# Substitutions in an antibody Fv against a bacterial tRNA methyltransferase

An arginine projecting from a helix was the most distinctive residue of this site: in the starting model, glutamates of the antibody held it in salt bridges. The target was a putative bacterial tRNA (cytidine(34)-2'-O)-methyltransferase. All structures and binding effects described here were computed, not measured.

Target: MPLNIVLVEPEIPQNTGNIVRTCAATGSRLHLVRPLGFSVEDKYLKRSGLDYWNLVDITYYDSFDELREKYKDGLFYYATTKAKKTHSDVEYKDNTFIVFGKETKGLPESLLNANKEYCIRIPMVDIEAARSLNLANSVSIVVYEGLRQLKYPNMR

Starting Fv: VH: QVQLQQSGPRLVRPSQTLSLTCAISGDSITNPDSEWSWIRQSPSRGLEWLGRTEYEGSFTNEYAVSVKSRITVNPDTSRNQFTLQLNSVTPEDTALYYCARVHVDDDGVFSEYWGQGTLVTVSS VL: QSALTQPASVSGSPGQSITISCTGTSSDKEWYQSVTWYQQHPDKAPKVLLYYSIFRPSGVSSRFSGSKSGNTASLTISGLQAEDQADYHCSSYLPDEGDVFGGGTKLTVL

Here is the predicted structure of the unmutated complex.
């Protein structure tokens, strides 16, 4: 069963395009929470993700609350550099949602504080030059940990 | 460091073809992360994008609607340059013409360089 | 006729903050989130200050910042300096038209 990737207000079209490509390769669903920092007609979005856009189940929302209400019984993890648990310290199940924030600021503090038990981070070396990962790379790392735990269903 | 050097005539007669060249150093015209544009500026119209060329396995062009019946942008890989050709000019085509390079990498990091500008007067 | 509207002029004193707006006339809801801002001194080519409305290229002072709300993008210059006196342009990509520039804003430092 697919994983669900949630991008909250993504800002850089190349990252979203690359994430669409990851979703296509993994059978994951993509959820985009407005406002986007770019038009869906953006040429750089199309350059990075054009061939894969139609292969992915993509749903748009006007707020995270709209998505959360639609899937009120879902299992949600929230990616942040501030979490105590690593991305591999938690259990991923079928239809798990993994929520990522905007490139400049991540997820809102109010959302993270309301969901502290479900925040996860990718471990990184503790040096200033390596403090953050590109959004598309972060998504790929967490998705493949979830898929590893699910034993790569229908994948070779 | 990318540099763009413009050349071409500064006076063109009405009904003739305006032709300008932009020579590139510090990048390749076939760099798939780069786009190569012509823009002009006049007191009455301000800044106007005219067209661009880019390479992705082959060259593709996009032109502004206002000039697309008259414009050609020609890449030249052997000289690492691109030209603007604007046919059937009128005095309304009098402007300061710029070439520009837009570079956007896979992480979305953006840079843009403009040539020095060439003032072209269309007058009889 | 430009799809992007800028004020013709703005002014401010050294040390103040000023804001220049770029407002679309189209009904497209999110195209304004991909605005490029340019600074142009007299007799010089434009230079990029911001791209995708809020990001600064390498070498651009953090005194230049961007914001967006609805169909308007805004450039803010904090700590105004004499050398900030210039023309400022916004642009955006429109799928059916290509790149479109605003009319430009002349900033005067008093």

Numbering runs sequentially along each chain and follows no antibody scheme. Binder residues are marked VH or VL.

## VH D107E/G108K

In CDR-H3, VH D107 hydrogen-bonded to target N134, while VH G108 grazed target I12 and Q14. For this mutant, predicted affinity fell relative to the incumbent, the best design so far and here still the starting Fv. No reliable pose emerged. Either longer side chain might have crowded the interface.

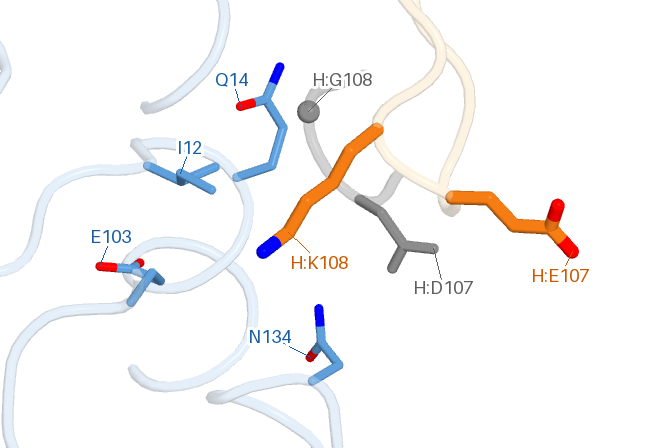
VH D107E/G108K laid onto the earlier pose, with old side chains gray, new ones orange and target I12, Q14, E103 and N134 blue. Each close-up shows one of several predicted models, with close polar atoms joined by dashes; the text counts only contacts that most of the models share.

## VH G108I

The same glycine beside target I12 and Q14 became isoleucine, with no other change. Modelled binding trailed that of the incumbent, and the mutant could not be placed with confidence. A branched side chain probably lacked room, or restricted a backbone shape that glycine allowed.

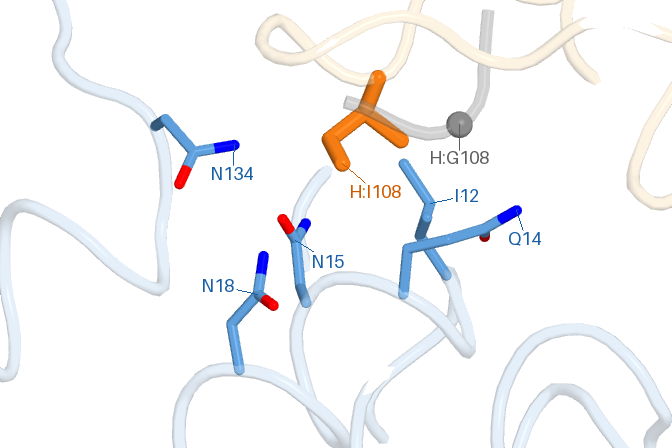
VH G108I with target I12, Q14, N15, N18 and N134.

## VH G108S/VL F55Y

Serine replaced VH G108, and a hydroxyl was added to VL F55, the CDR-L2 ring lying against target E11, I12 and T104. Once both were introduced, the Fv became a weaker binder in the prediction. Its position was uncertain, and neither of these modest substitutions could be singled out as the cause.

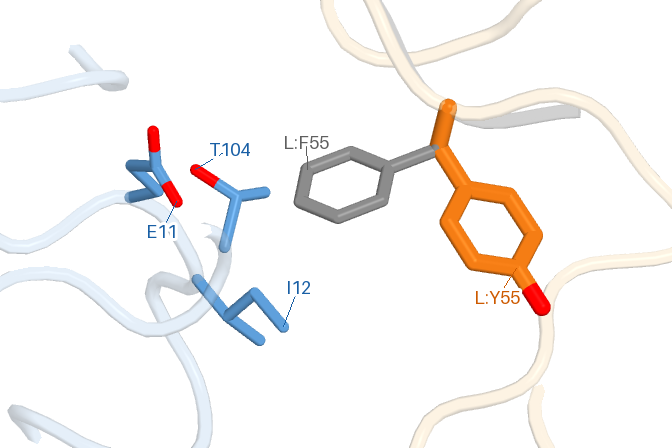
VL F55Y laid onto the earlier pose, with target E11, I12 and T104.

## VH D107H/VL Y52I

Histidine replaced the aspartate bonded to target N134, and isoleucine replaced the CDR-L2 tyrosine resting on target P13. With these substitutions, the complex was expected to form far less readily. The model gave no dependable geometry. Loss of the hydrogen bond, the ring's packing or both could have been responsible.

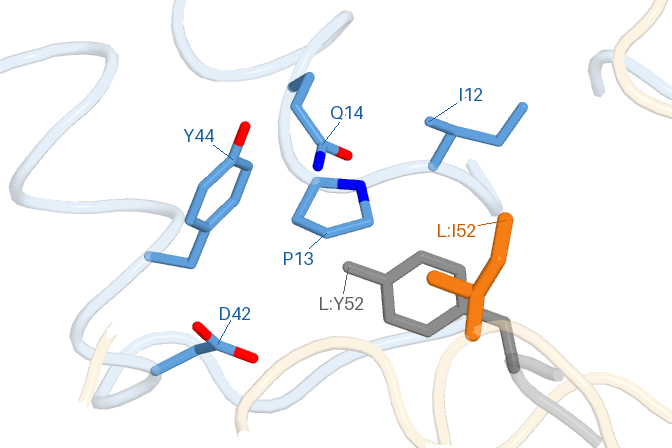
VL Y52I with target I12, P13, Q14, D42 and Y44.

## VH V104D/G108Q

VH V104, which sat against target Q14 and Y44, became aspartate, and the glycine near target I12 became glutamine. Computed affinity dropped below the incumbent's, and no convincing pose was found. Burying a charge where valine had packed may have been costly, as may enlarging the glycine.

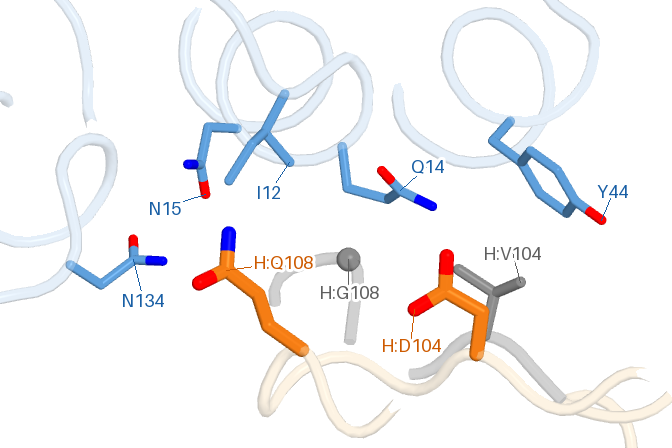
VH V104D/G108Q laid onto the earlier pose, with target I12, Q14, N15, Y44 and N134.

## VH R52Y/VL E30L

VH R52 in CDR-H2 held its positive charge near that of target K43, and VL E30 in CDR-L1 brushed target S39. Predicted binding by the mutant lagged behind that of the incumbent. Its contacts could not be assigned. Any relief from repulsion was apparently outweighed, perhaps because one of the old residues supported its loop.

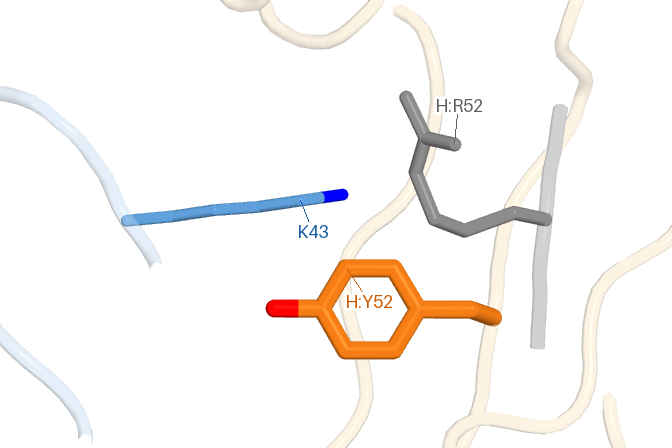
VH R52Y with target K43.

## VL F55R

Arginine replaced the phenylalanine covering target E11, I12 and T104. This made the Fv a weaker binder in the model, with no settled pose. Although arginine could in principle pair with target E11, this patch seemed to prefer a flat, nonpolar ring.

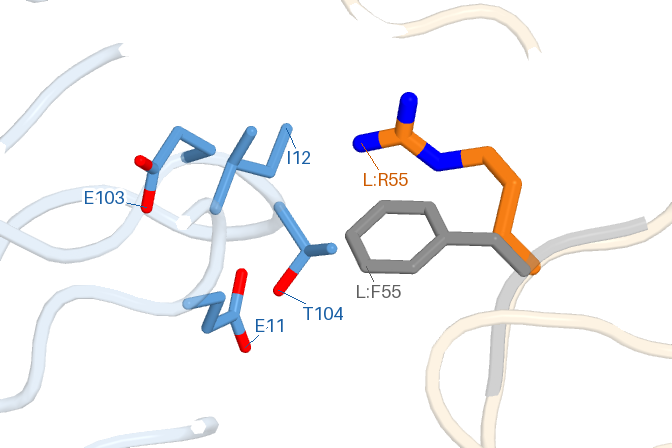
VL F55R laid onto the earlier pose, with target E11, I12, E103 and T104.

## VL Y32E

VL Y32 in CDR-L1 had no lasting contact with the target. With glutamate there, the complex was predicted to form more readily, and the mutant became the incumbent. VL E32 lay against target S39, and their backbones shared a hydrogen bond. Since that bond did not involve the carboxylate, the gain may have come from letting the loop settle closer.

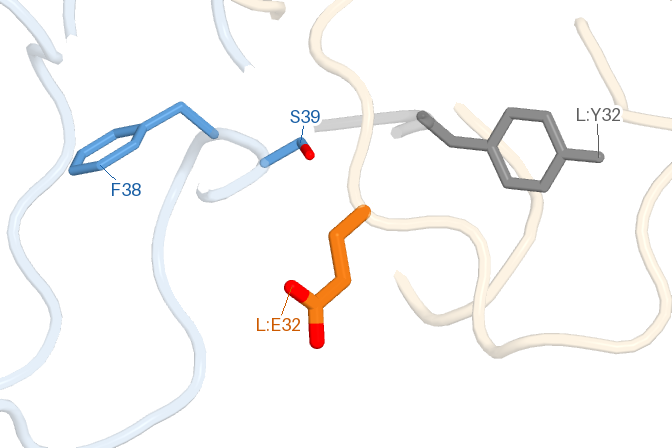
VL Y32E with target F38 and S39, the old binder laid onto the new pose.

## VH D33N/D107E

VH D33 in CDR-H1, which made no consistent contact, lost its charge, and the aspartate bonded to target N134 was lengthened. Predicted affinity stayed about level, so the incumbent was kept. VH N33 also found no regular partner. VH E107 lost the hydrogen bond and only skimmed target I12, Q14, N15 and N134, while VL Y93 stopped packing against target K43. The bond thus looked dispensable in this setting, hinting that VH G108K had driven the earlier loss with VH D107E/G108K.

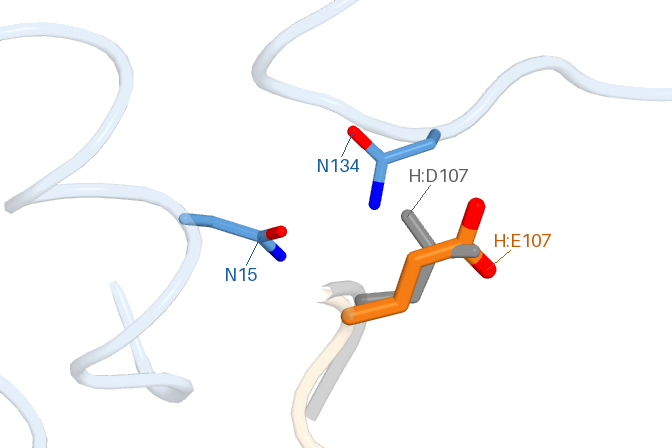
VH D107E with target N15 and N134.

## VH E56R/VL L94E

VH E56 in CDR-H2 lightly touched target R47, whereas VL L94 in CDR-L3 had no stable contact. Computed binding by this mutant surpassed that of the incumbent, and both substitutions were carried forward. VH R56 packed against target R47 despite their like charges. VL E94 remained unengaged, and VL Y52 lost its packing against target Y44. Arginines can stack, especially with acidic neighbors offsetting their charge, which might explain the gain. The new glutamate could also have helped indirectly.

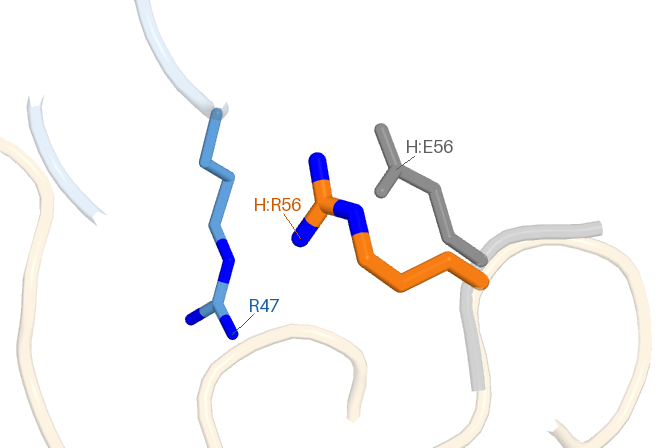
VH E56R with target R47.

## VH G108H

Histidine took the place of the glycine bordering target I12 and Q14. Once it was introduced, the Fv became a much weaker predicted binder and lacked a trustworthy pose. As with isoleucine, the likely explanation was too little space or a backbone that depended on glycine.

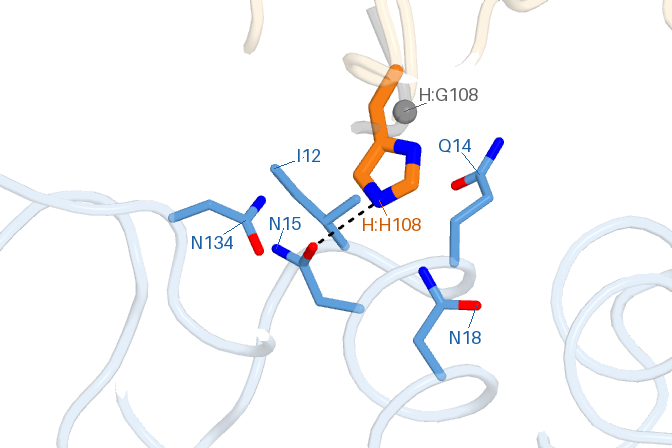
VH G108H with target I12, Q14, N15, N18 and N134.

## VL S53N/Y93D

VL S53 in CDR-L2 had no persistent contact, and VL Y93 in CDR-L3 leaned on target K43. After both substitutions, the complex was expected to form more readily, and this mutant took over as incumbent. VL N53 hydrogen-bonded to the backbone of target G37, while VL D93 kept no steady contact. Asparagine's longer reach may have repaid the lost packing, and aspartate may have attracted target K43 from a distance, but the effects were not separated.

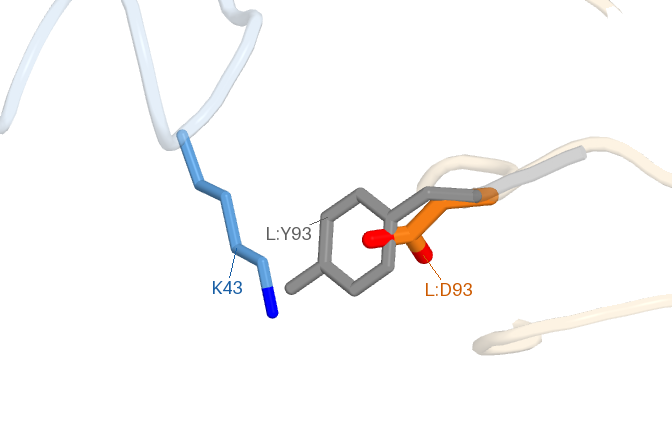
VL Y93D with target K43.

## VH D107F/VL F55M

Phenylalanine replaced the aspartate partnering target N134, and methionine replaced the ring on target E11, I12 and T104. Modelled affinity fell far below the incumbent's. VH F107 rested on target N134 without a hydrogen bond, and VL M55 retained only target I12. VH D106 gained a backbone hydrogen bond with target N18, and VL I54 packed against target T104, but these apparently could not offset the losses.

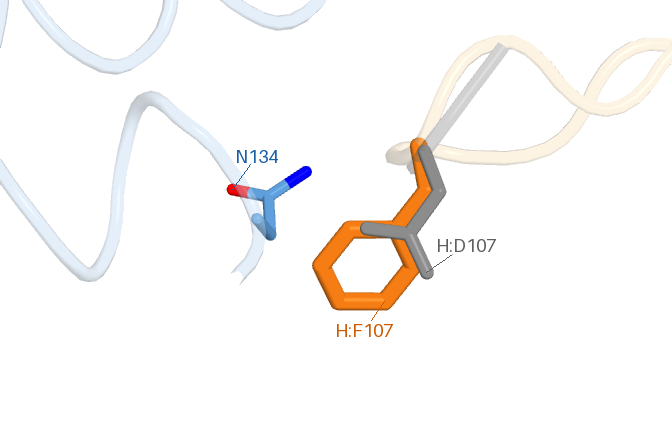
VH D107F with target N134.

## VH F110G/VL I54T

VH F110 in CDR-H3 made no sustained contact, and VL I54 just reached target E11 and T104. Predicted binding trailed that of the incumbent by a wide margin. Contacts at both positions were unchanged, and VL F55 even added packing against target E103, so the contacts did not explain the result. Removing the VH ring may have destabilized CDR-H3.

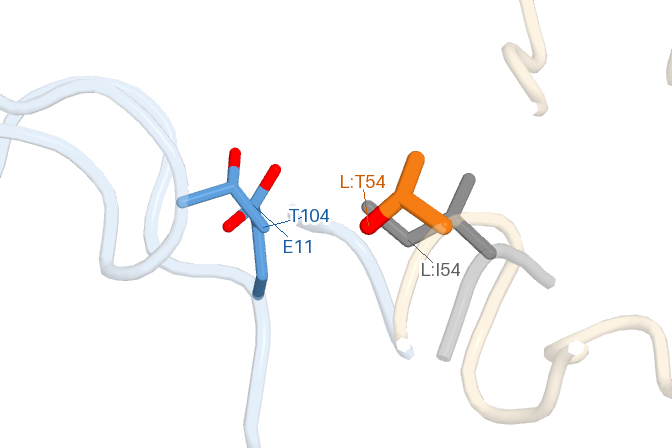
VL I54T with target E11 and T104.

## The design carrying VH E56R and VL Y32E/S53N/Y93D/L94E

The last incumbent was the best design overall. It was predicted to bind far better than the starting Fv, although confidence in its interface was only moderate.

Final Fv: VH: QVQLQQSGPRLVRPSQTLSLTCAISGDSITNPDSEWSWIRQSPSRGLEWLGRTEYRGSFTNEYAVSVKSRITVNPDTSRNQFTLQLNSVTPEDTALYYCARVHVDDDGVFSEYWGQGTLVTVSS VL: QSALTQPASVSGSPGQSITISCTGTSSDKEWEQSVTWYQQHPDKAPKVLLYYNIFRPSGVSSRFSGSKSGNTASLTISGLQAEDQADYHCSSDEPDEGDVFGGGTKLTVL

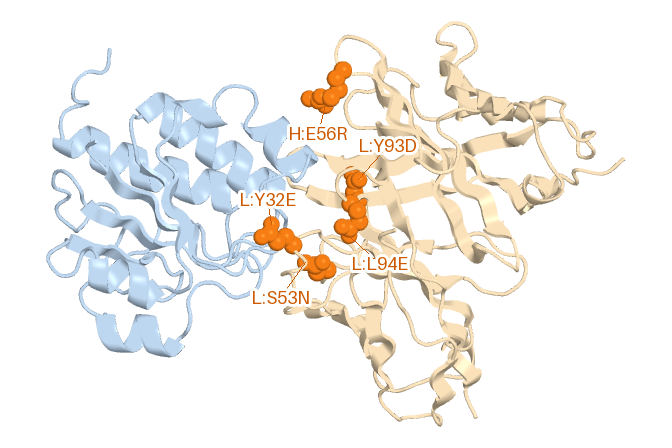
The whole final complex, with the target pale blue, the binder pale orange and side chains that differ from the start as orange spheres.

## What the predictions favored

At the target's basic helix, the favored design kept acidic partners: VH E35 formed salt bridges with target K43 and R47 and hydrogen-bonded to target Y44, while VH E54 paired with target R47. Neither was varied, so their importance was inferred from the model alone. Nonpolar VH V104 and the long side chain of VH R56 packed against the same helix.

Along the target's G37 to S39 loop, the predictions favored hydrogen bonds to the backbone, supplied by VL E32, S34 and N53. Over target E11 to Q14 and T104, they favored aromatic rings, with tyrosine at VL 52 and phenylalanine at VL 55. CDR-H3 fared best with glycine at VH 108 and an acidic residue at VH 107, near target N134.

The clearest things to avoid were bulk at VH 108 and arginine at VL 55. Rings at VH 107, a charge at VH 104 and removal of VH R52, VH F110 or VL Y52 also accompanied weaker predicted binding, though each was tried only alongside another substitution.